# Substitutions in a minibinder against a bacterial methyltransferase domain-containing protein

The target, a bacterial methyltransferase domain-containing protein or one domain of it: MTIKLDIGYIPCHPKIVDAMLTLAHLTEKDVLYDLGCGDGRIIIRAAQQYNVKGIGIDLDPQRIKQANINAKLAGVNRRVTFLCQNLFDTQISQATVVTLYLLPHLNLKLLPLLLKQLQPGSRIVSRDFDMGDWVASKIWHLQVEEEEVKLYYWVVR

The starting minibinder, 86 residues long: SEEMELIMEILEEMSKNGKGNSKRVRRLKRKLKRLLRRRGISVSDKKLDRAFETLRKVYRRYLRYRKEIDEEARDFFYDNLLEMVQ

Structure prediction before any mutation:
């Protein structure tokens, strides 16, 4: 049984990508993980705009193939890595920022792994879906086309 | 499967003009609960409603960007609905 863990069929609008990266307060010293990276656009944009090391995780090998093509075309392939893996089986301890677009029950399953592996001061940005009882430090509201989008922001303590 | 078709029918109906809790949607949810119970899955109304409200948002975005619900999307909705209610 192949279970799709992320919402990778819905590409992230460029305005949402830029907002997520702004909210994350990225600097060149950060290491960004995108858990469910799709065609790599968040990771690629981050490498372009902030010179960060970026790692994208997706279970779909075709999306990973496309993400690598896109990174090469964007000239950032030496700063980014795309892994065809289950995000629940991935080591993320080197991450300083994590971006997510996962359904709520998956966020809740992931939360213990995030808190175990991430260092204090690491930031998490989630599109649309929160982390249950863990209250976000910031919530941004965006209007993109005819759609309202929420961005949640946490700092690991 | 019969559960998959019912789940997709509920999401399609919920996506029509602001009718997330129509009489038809409630009837279809009751039918789904009966089918799930026959397979050993007991689901509260609250848990089922919460799951469908979440998936409705994703379903509408899927249609906006993809224009259709293909087999892979159907598997996504089916698998996640079952995880959310168990």
């Amino acid at each position: 049984m192949t279970i799709k863990l992320d919402i990778g069929y819905i590409p992230c609008h460029p305005k949402i990508v830029d907002a997520m990266l702004t909210l994350a307060h990225l600097t060149e010293k950060d290491v960004l993980y995108d858990l469910g990276c799709g065609d790599g656009r968040i990771i690629i944009r981050a490498a372009q705009q902030y010179n960060v090391k970026g790692i994208g995780i997706d279970l779909d090998p075709q999306r990973i193939k496309q993400a690598n093509i896109n990174a090469k075309l964007a000239g950032v392939n030496r700063r980014v890595t795309f892994l065809c893996q289950n995000l629940f089986d991935t080591q993320i301890s080197q991450a300083t920022v994590v971006t997510l677009y996962l359904l709520p029950h998956l966020n809740l399953k992931l939360l213990p792994l995030l808190l175990k592996q991430l260092q204090p001061g690491s930031r998490i940005v989630s599109r649309d879906f929160d982390m249950g009882d863990w209250v976000a430090s910031k919530i941004w509201h965006l209007q993109v086309e005819e759609e309202e989008v929420k961005l949640y922001y946490w700092v690991v303590r | 499967s019969e559960e998959m078709e019912l789940i997709m029918e509920i999401l399609e109906e919920m996506s029509k003009n602001g009718k997330g809790n129509s009489k038809r949607v409630r009837r279809l949810k009751r039918k789904l609960k009966r089918l799930l119970r026959r397979r050993g899955i007991s689901v509260s109304d609250k848990k089922l409603d919460r799951a469908f409200e979440t998936l409705r948002k994703v379903y509408r975005r899927y249609l906006r960007y993809r224009k259709e619900i293909d087999e892979e999307a159907r598997d996504f909705f089916y698998d996640n609905l079952l995880e959310m209610v168990q």

The binder met the target mainly through its third and fourth helices. Binder Thr54, Leu55, Val58 and Phe76 covered a hydrophobic patch formed by target Ile7, Leu103, Pro104 and Phe129. Binder Tyr62 and Tyr65 lay along target Tyr9 to Pro11, while binder Asn80, Glu83 and Met84 gathered around target His105. Binder Arg61 and Arg64 faced a charged region containing target Arg127, Asp128 and Glu147.

All structures and binding outcomes here were computed by a prediction model, and none was measured experimentally. Each mutant was made from and compared with the template, meaning the best design up to that point.

## 1. F52L

F52L left predicted affinity about the same. Position 52 sat in binder helix 3, but neither phenylalanine nor leucine made a lasting contact with the target, which probably explained the indifference. The starting design remained the template.

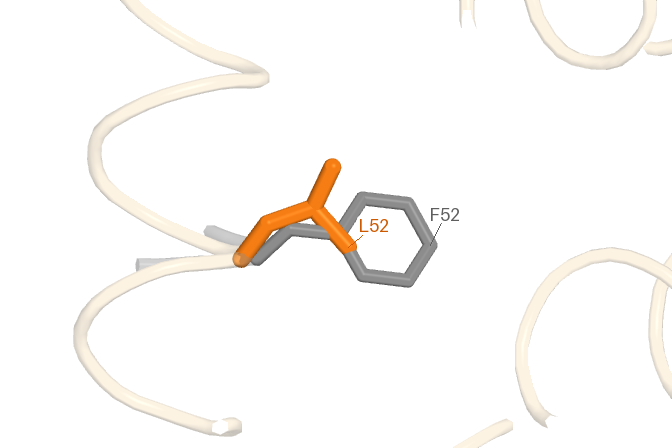
F52L, with the old side chain in gray and the new in orange; target residues, blue in close-ups, were too distant to draw. Dashes in these pictures mark polar contacts in a single prediction; the text goes by what most predictions agree on, which may be fewer bonds.

## 2. F76W

With F76W, predicted binding was essentially unchanged. In binder helix 4, tryptophan rested against target Lys4, Ile7 and Leu103, as phenylalanine had, and added hydrogen bonds to the backbone of target Lys4 and Asp6. The larger ring apparently fitted, but its bonds may only have replaced bonds to water. It was not kept.

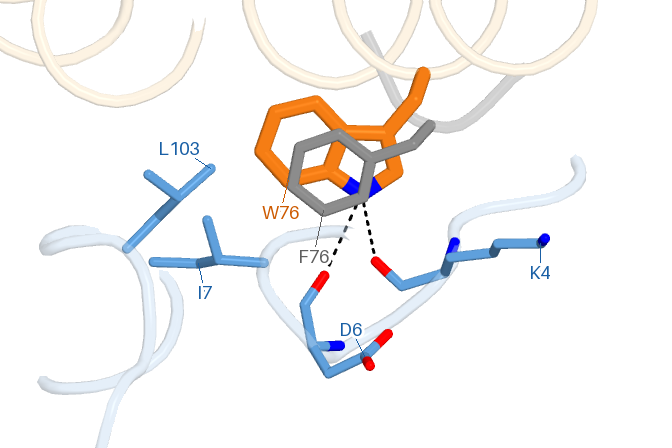
F76W beside target Lys4, Asp6, Ile7 and Leu103.

## 3. T54A, Y62R and E72L

The mutant carrying T54A, Y62R and E72L was a far poorer predicted binder and was discarded. In the template, binder Thr54 had touched target Pro104 and Phe129, binder Tyr62 had covered target Tyr9 and Ile10, and binder Glu72 had formed a salt bridge with target Lys4. The mutant could not be placed reliably on the target, so its contacts were unknown, and no single substitution could be blamed.

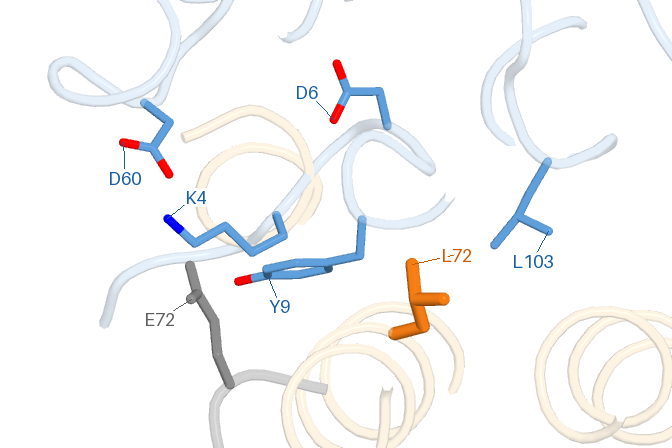
E72L, with the mutant overlaid on the template's pose, near target Lys4, Tyr9 and Asp60.

## 4. Y62R, R66K and E72K

Together, Y62R, R66K and E72K made little difference to predicted affinity. Binder Arg62 and Lys66 only grazed the region around target Tyr9, where their predecessors had packed, and binder Tyr65 lost target Ile10. The charge reversal at binder position 72 exchanged a salt bridge to target Lys4 for one to target Asp60, though close to the positive target Arg63. Gains and losses may have cancelled, and the template stayed.

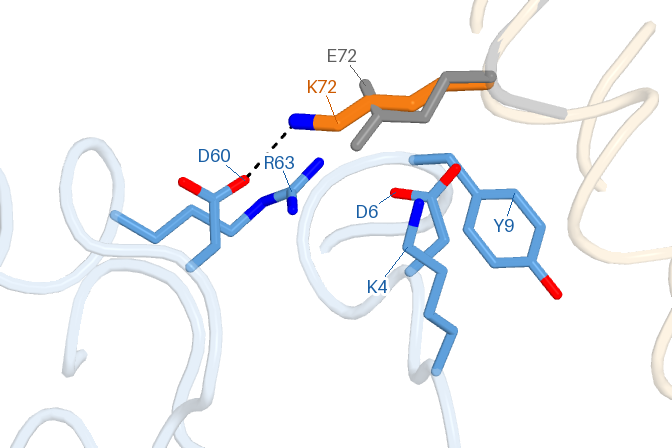
E72K among target Lys4, Tyr9, Asp60 and Arg63.

## 5. M84F

Predicted binding was weaker with M84F. Phenylalanine in binder helix 4 still contacted target His105, as methionine had, but binder Leu55 and Phe76 lost target Leu103, and binder Glu83 lost its hydrogen bond to target His105. A rigid ring in place of a flexible chain may have shifted the helices on the target. Methionine was retained.

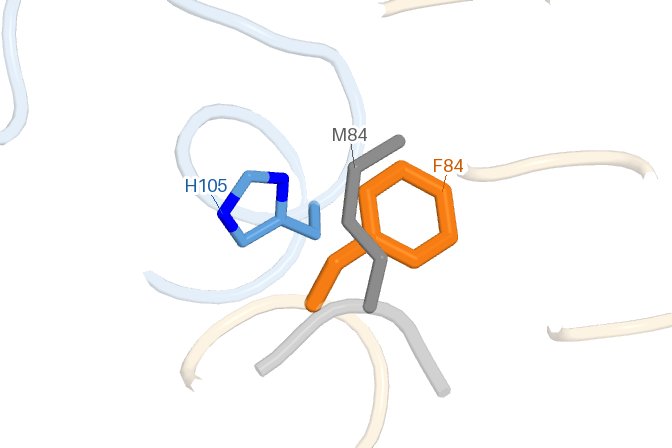
M84F next to target His105.

## 6. N80W

N80W decreased predicted affinity sharply and was dropped. Binder Asn80, in helix 4, had nestled against target Leu103 and His105 and hydrogen-bonded to the histidine. Tryptophan touched target Asp6 and Leu103 but gave up His105, while binder Phe76 lost target Ile7 and Leu103. The bulky ring probably both removed a useful polar contact and displaced its neighbour.

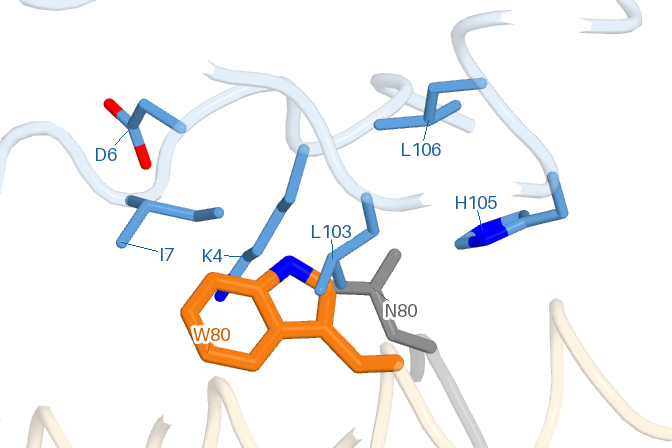
N80W with target Asp6, Ile7, Leu103 and His105.

## 7. T54S

T54S gave a better predicted binder, which became the template. Serine in binder helix 3 touched target Pro104 and Phe129, just as threonine had. Elsewhere, binder Met84 gained target Leu103, and binder Glu72 was no longer near the like-charged target Asp60. Removing a methyl group may have let the binder settle more comfortably, although the local contacts alone did not explain the gain.

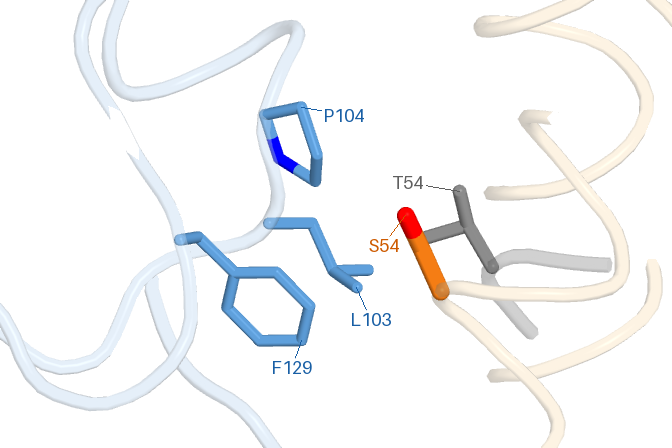
T54S beside target Leu103, Pro104 and Phe129.

## 8. S54V, V58M and E83N

With S54V, V58M and E83N, the design was expected to be a weaker binder and was set aside. Binder Val54 kept serine's partners, while binder Met58 kept target Phe129 but traded target Ile7 for Tyr101 and Leu103. Binder Leu55 lost target Leu103, and the shorter binder Asn83 no longer hydrogen-bonded to target His105. Crowding of the hydrophobic patch and the missing bond were both plausible causes, and this mutant could not separate them.

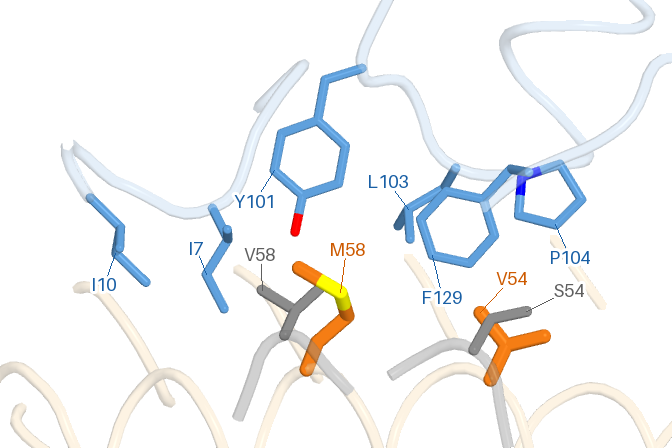
V58M and S54V facing target Ile7, Tyr101, Leu103, Pro104 and Phe129.

## 9. M84K

M84K made predicted binding much weaker. In the template, binder Met84 had lain against target Leu103, Pro104 and His105, whereas the mutant had no dependable binding arrangement. Placing a charge against this largely nonpolar surface was probably costly. The template was unchanged.

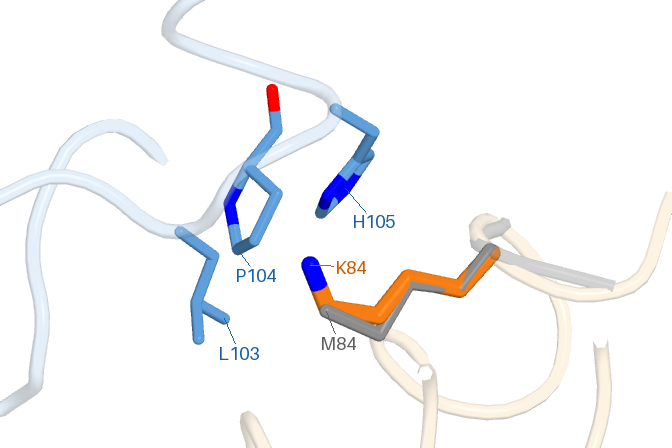
M84K, with the mutant superimposed on the template's pose, near target Leu103, Pro104 and His105.

## 10. N80P

Predicted affinity decreased greatly with N80P. Proline kept target Leu103 but lost asparagine's packing and hydrogen bond with target His105, and binder Phe76 and Met84 both came away from target Leu103. Proline may also have distorted helix 4. As with tryptophan, losing the histidine accompanied a large drop, and asparagine stayed.

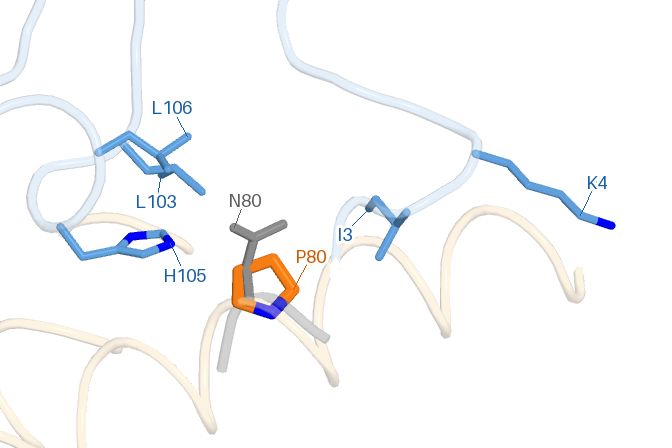
N80P with target Leu103, His105 and Leu106.

## 11. R66Y

The R66Y mutant was expected to bind about as well as the template and was not adopted. Arginine, in the binder loop after helix 3, had only brushed target Tyr9. Tyrosine packed against that residue and hydrogen-bonded to its backbone, but binder Tyr65 lost target Ile10, perhaps offsetting the gain.

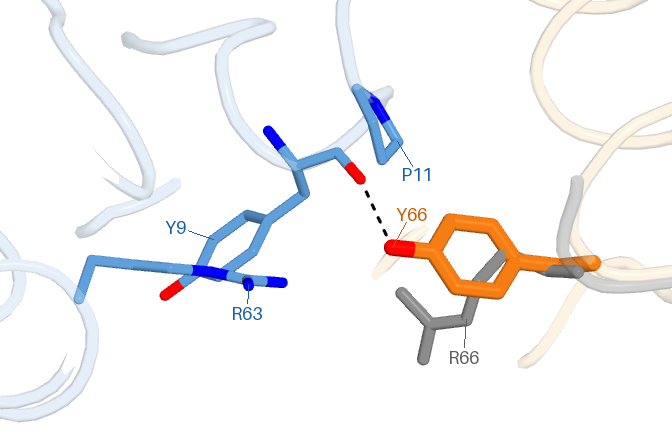
R66Y near target Tyr9, Pro11 and Arg63.

## 12. S22T

S22T had no appreciable effect on predicted binding. Neither serine nor threonine in this binder loop engaged the target consistently, so the extra methyl group presumably had little to act on. The template kept serine.

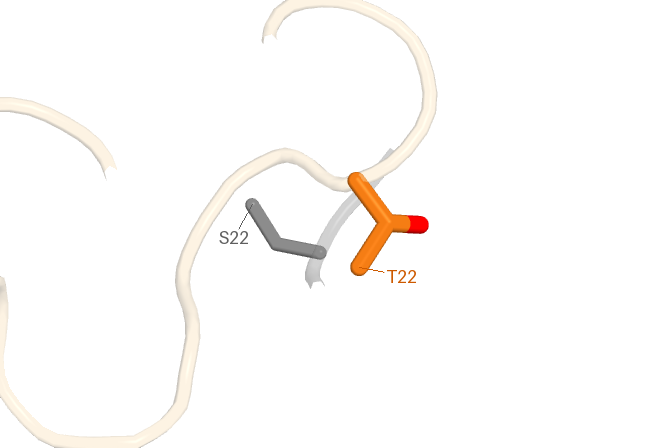
S22T, with no target residue near enough to draw.

## 13. R61E, R64K and R66Y

Combining R61E, R64K and R66Y increased predicted affinity, and all three entered the template. Binder Arg61, in helix 3, had formed salt bridges with target Asp128 and Glu147 but sat near the positive target Arg127. Glutamate paired with that arginine instead, keeping the contact with target Ile10 and the hydrogen bond to target Tyr101.

Binder Lys64 preserved the salt bridge to target Glu147 and added a hydrogen bond to the backbone of target Glu145, while binder Tyr66 bonded to the backbone of target Tyr9. Relief of charge repulsion may have helped. R66Y alone had been neutral, but neither of the other substitutions was tested separately, so the gain belonged to the combination.

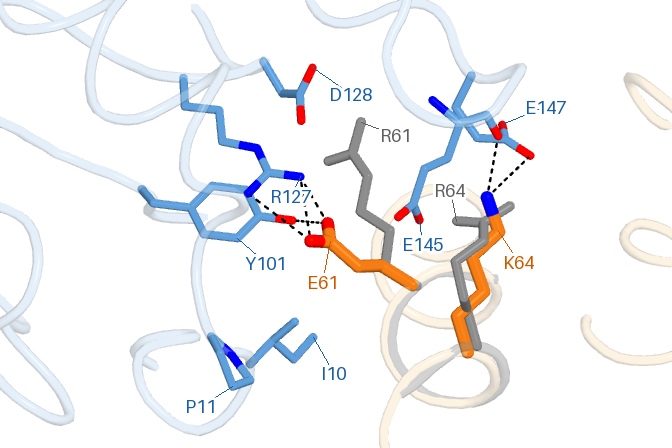
R61E and R64K among target Tyr101, Arg127, Asp128, Glu145 and Glu147.

## 14. F76W

On the updated template, F76W again left predicted affinity about level. Tryptophan kept phenylalanine's contacts with target Ile7 and Leu103, reached target Lys4 and Asp6, and hydrogen-bonded to the latter's backbone. Binder Arg50 also gained a salt bridge with target Asp130. The added contacts brought no evident benefit, and phenylalanine remained.

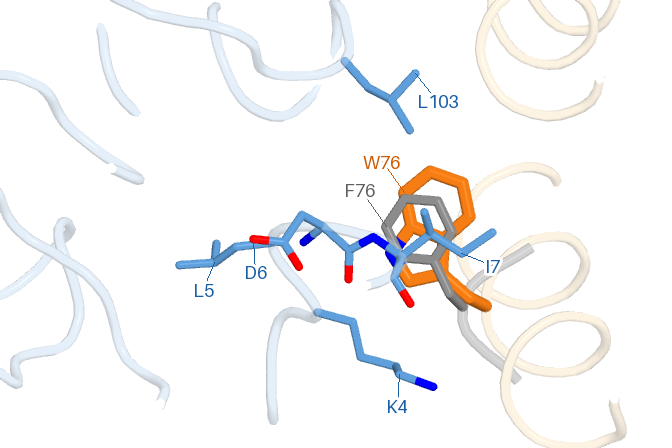
F76W alongside target Lys4, Leu5, Asp6, Ile7 and Leu103.

## 15. E61W

Predicted binding was stronger with E61W, which was carried forward. Tryptophan gave up glutamate's contacts with target Ile10, Tyr101 and Arg127 and spread across target His13, Ile16, Val144, Glu145 and Glu147. Binder Arg60 and Lys64 also gained packing against target Glu147 and Glu145, respectively. Burying a broad ring against nonpolar side chains and the carbon portions of the glutamates probably outweighed the lost polar bonds.

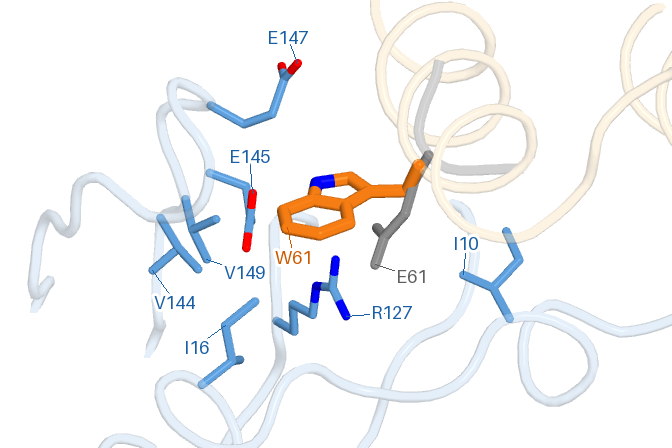
E61W with target Ile16, Arg127, Val144, Glu145 and Glu147.

## The resulting design

The best design overall was the E61W mutant: SEEMELIMEILEEMSKNGKGNSKRVRRLKRKLKRLLRRRGISVSDKKLDRAFESLRKVYRWYLKYYKEIDEEARDFFYDNLLEMVQ

It differed from the start by T54S, R61W, R64K and R66Y. It was a far better predicted binder than the starting design, and its interface was modelled with confidence.

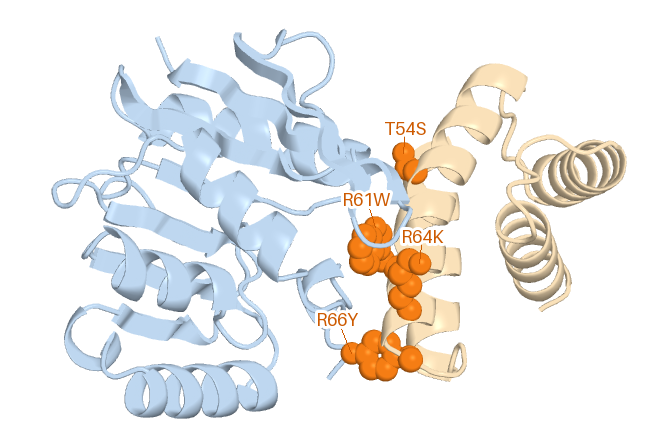
The whole final complex, with the target in pale blue, the binder in pale orange and side chains differing from the start as orange spheres.

## What the predictions favored

Around target Leu103 and His105, the predictions favored a small hydrogen-bonding asparagine at binder position 80 and a flexible, nonpolar methionine at 84. Binder Leu55, Val58 and Phe76 supplied further hydrophobic packing, and tryptophan was tolerated at 76. Against target Pro104 and Phe129, the smaller serine was preferred to threonine at binder position 54.

At binder position 61, a large aromatic side chain reaching target Ile16 and Val144 fared best. It was accompanied by a positive residue at binder position 64, paired with target Glu147, and by binder tyrosines along target Tyr9 to Pro11, although those at 62 and 66 did not appear essential.

The changes to avoid, by these predictions, were tryptophan or proline at binder position 80 and lysine or, less severely, phenylalanine at 84. More generally, every mutant seen to pull binder Leu55 or Phe76 off target Leu103 was a poorer predicted binder.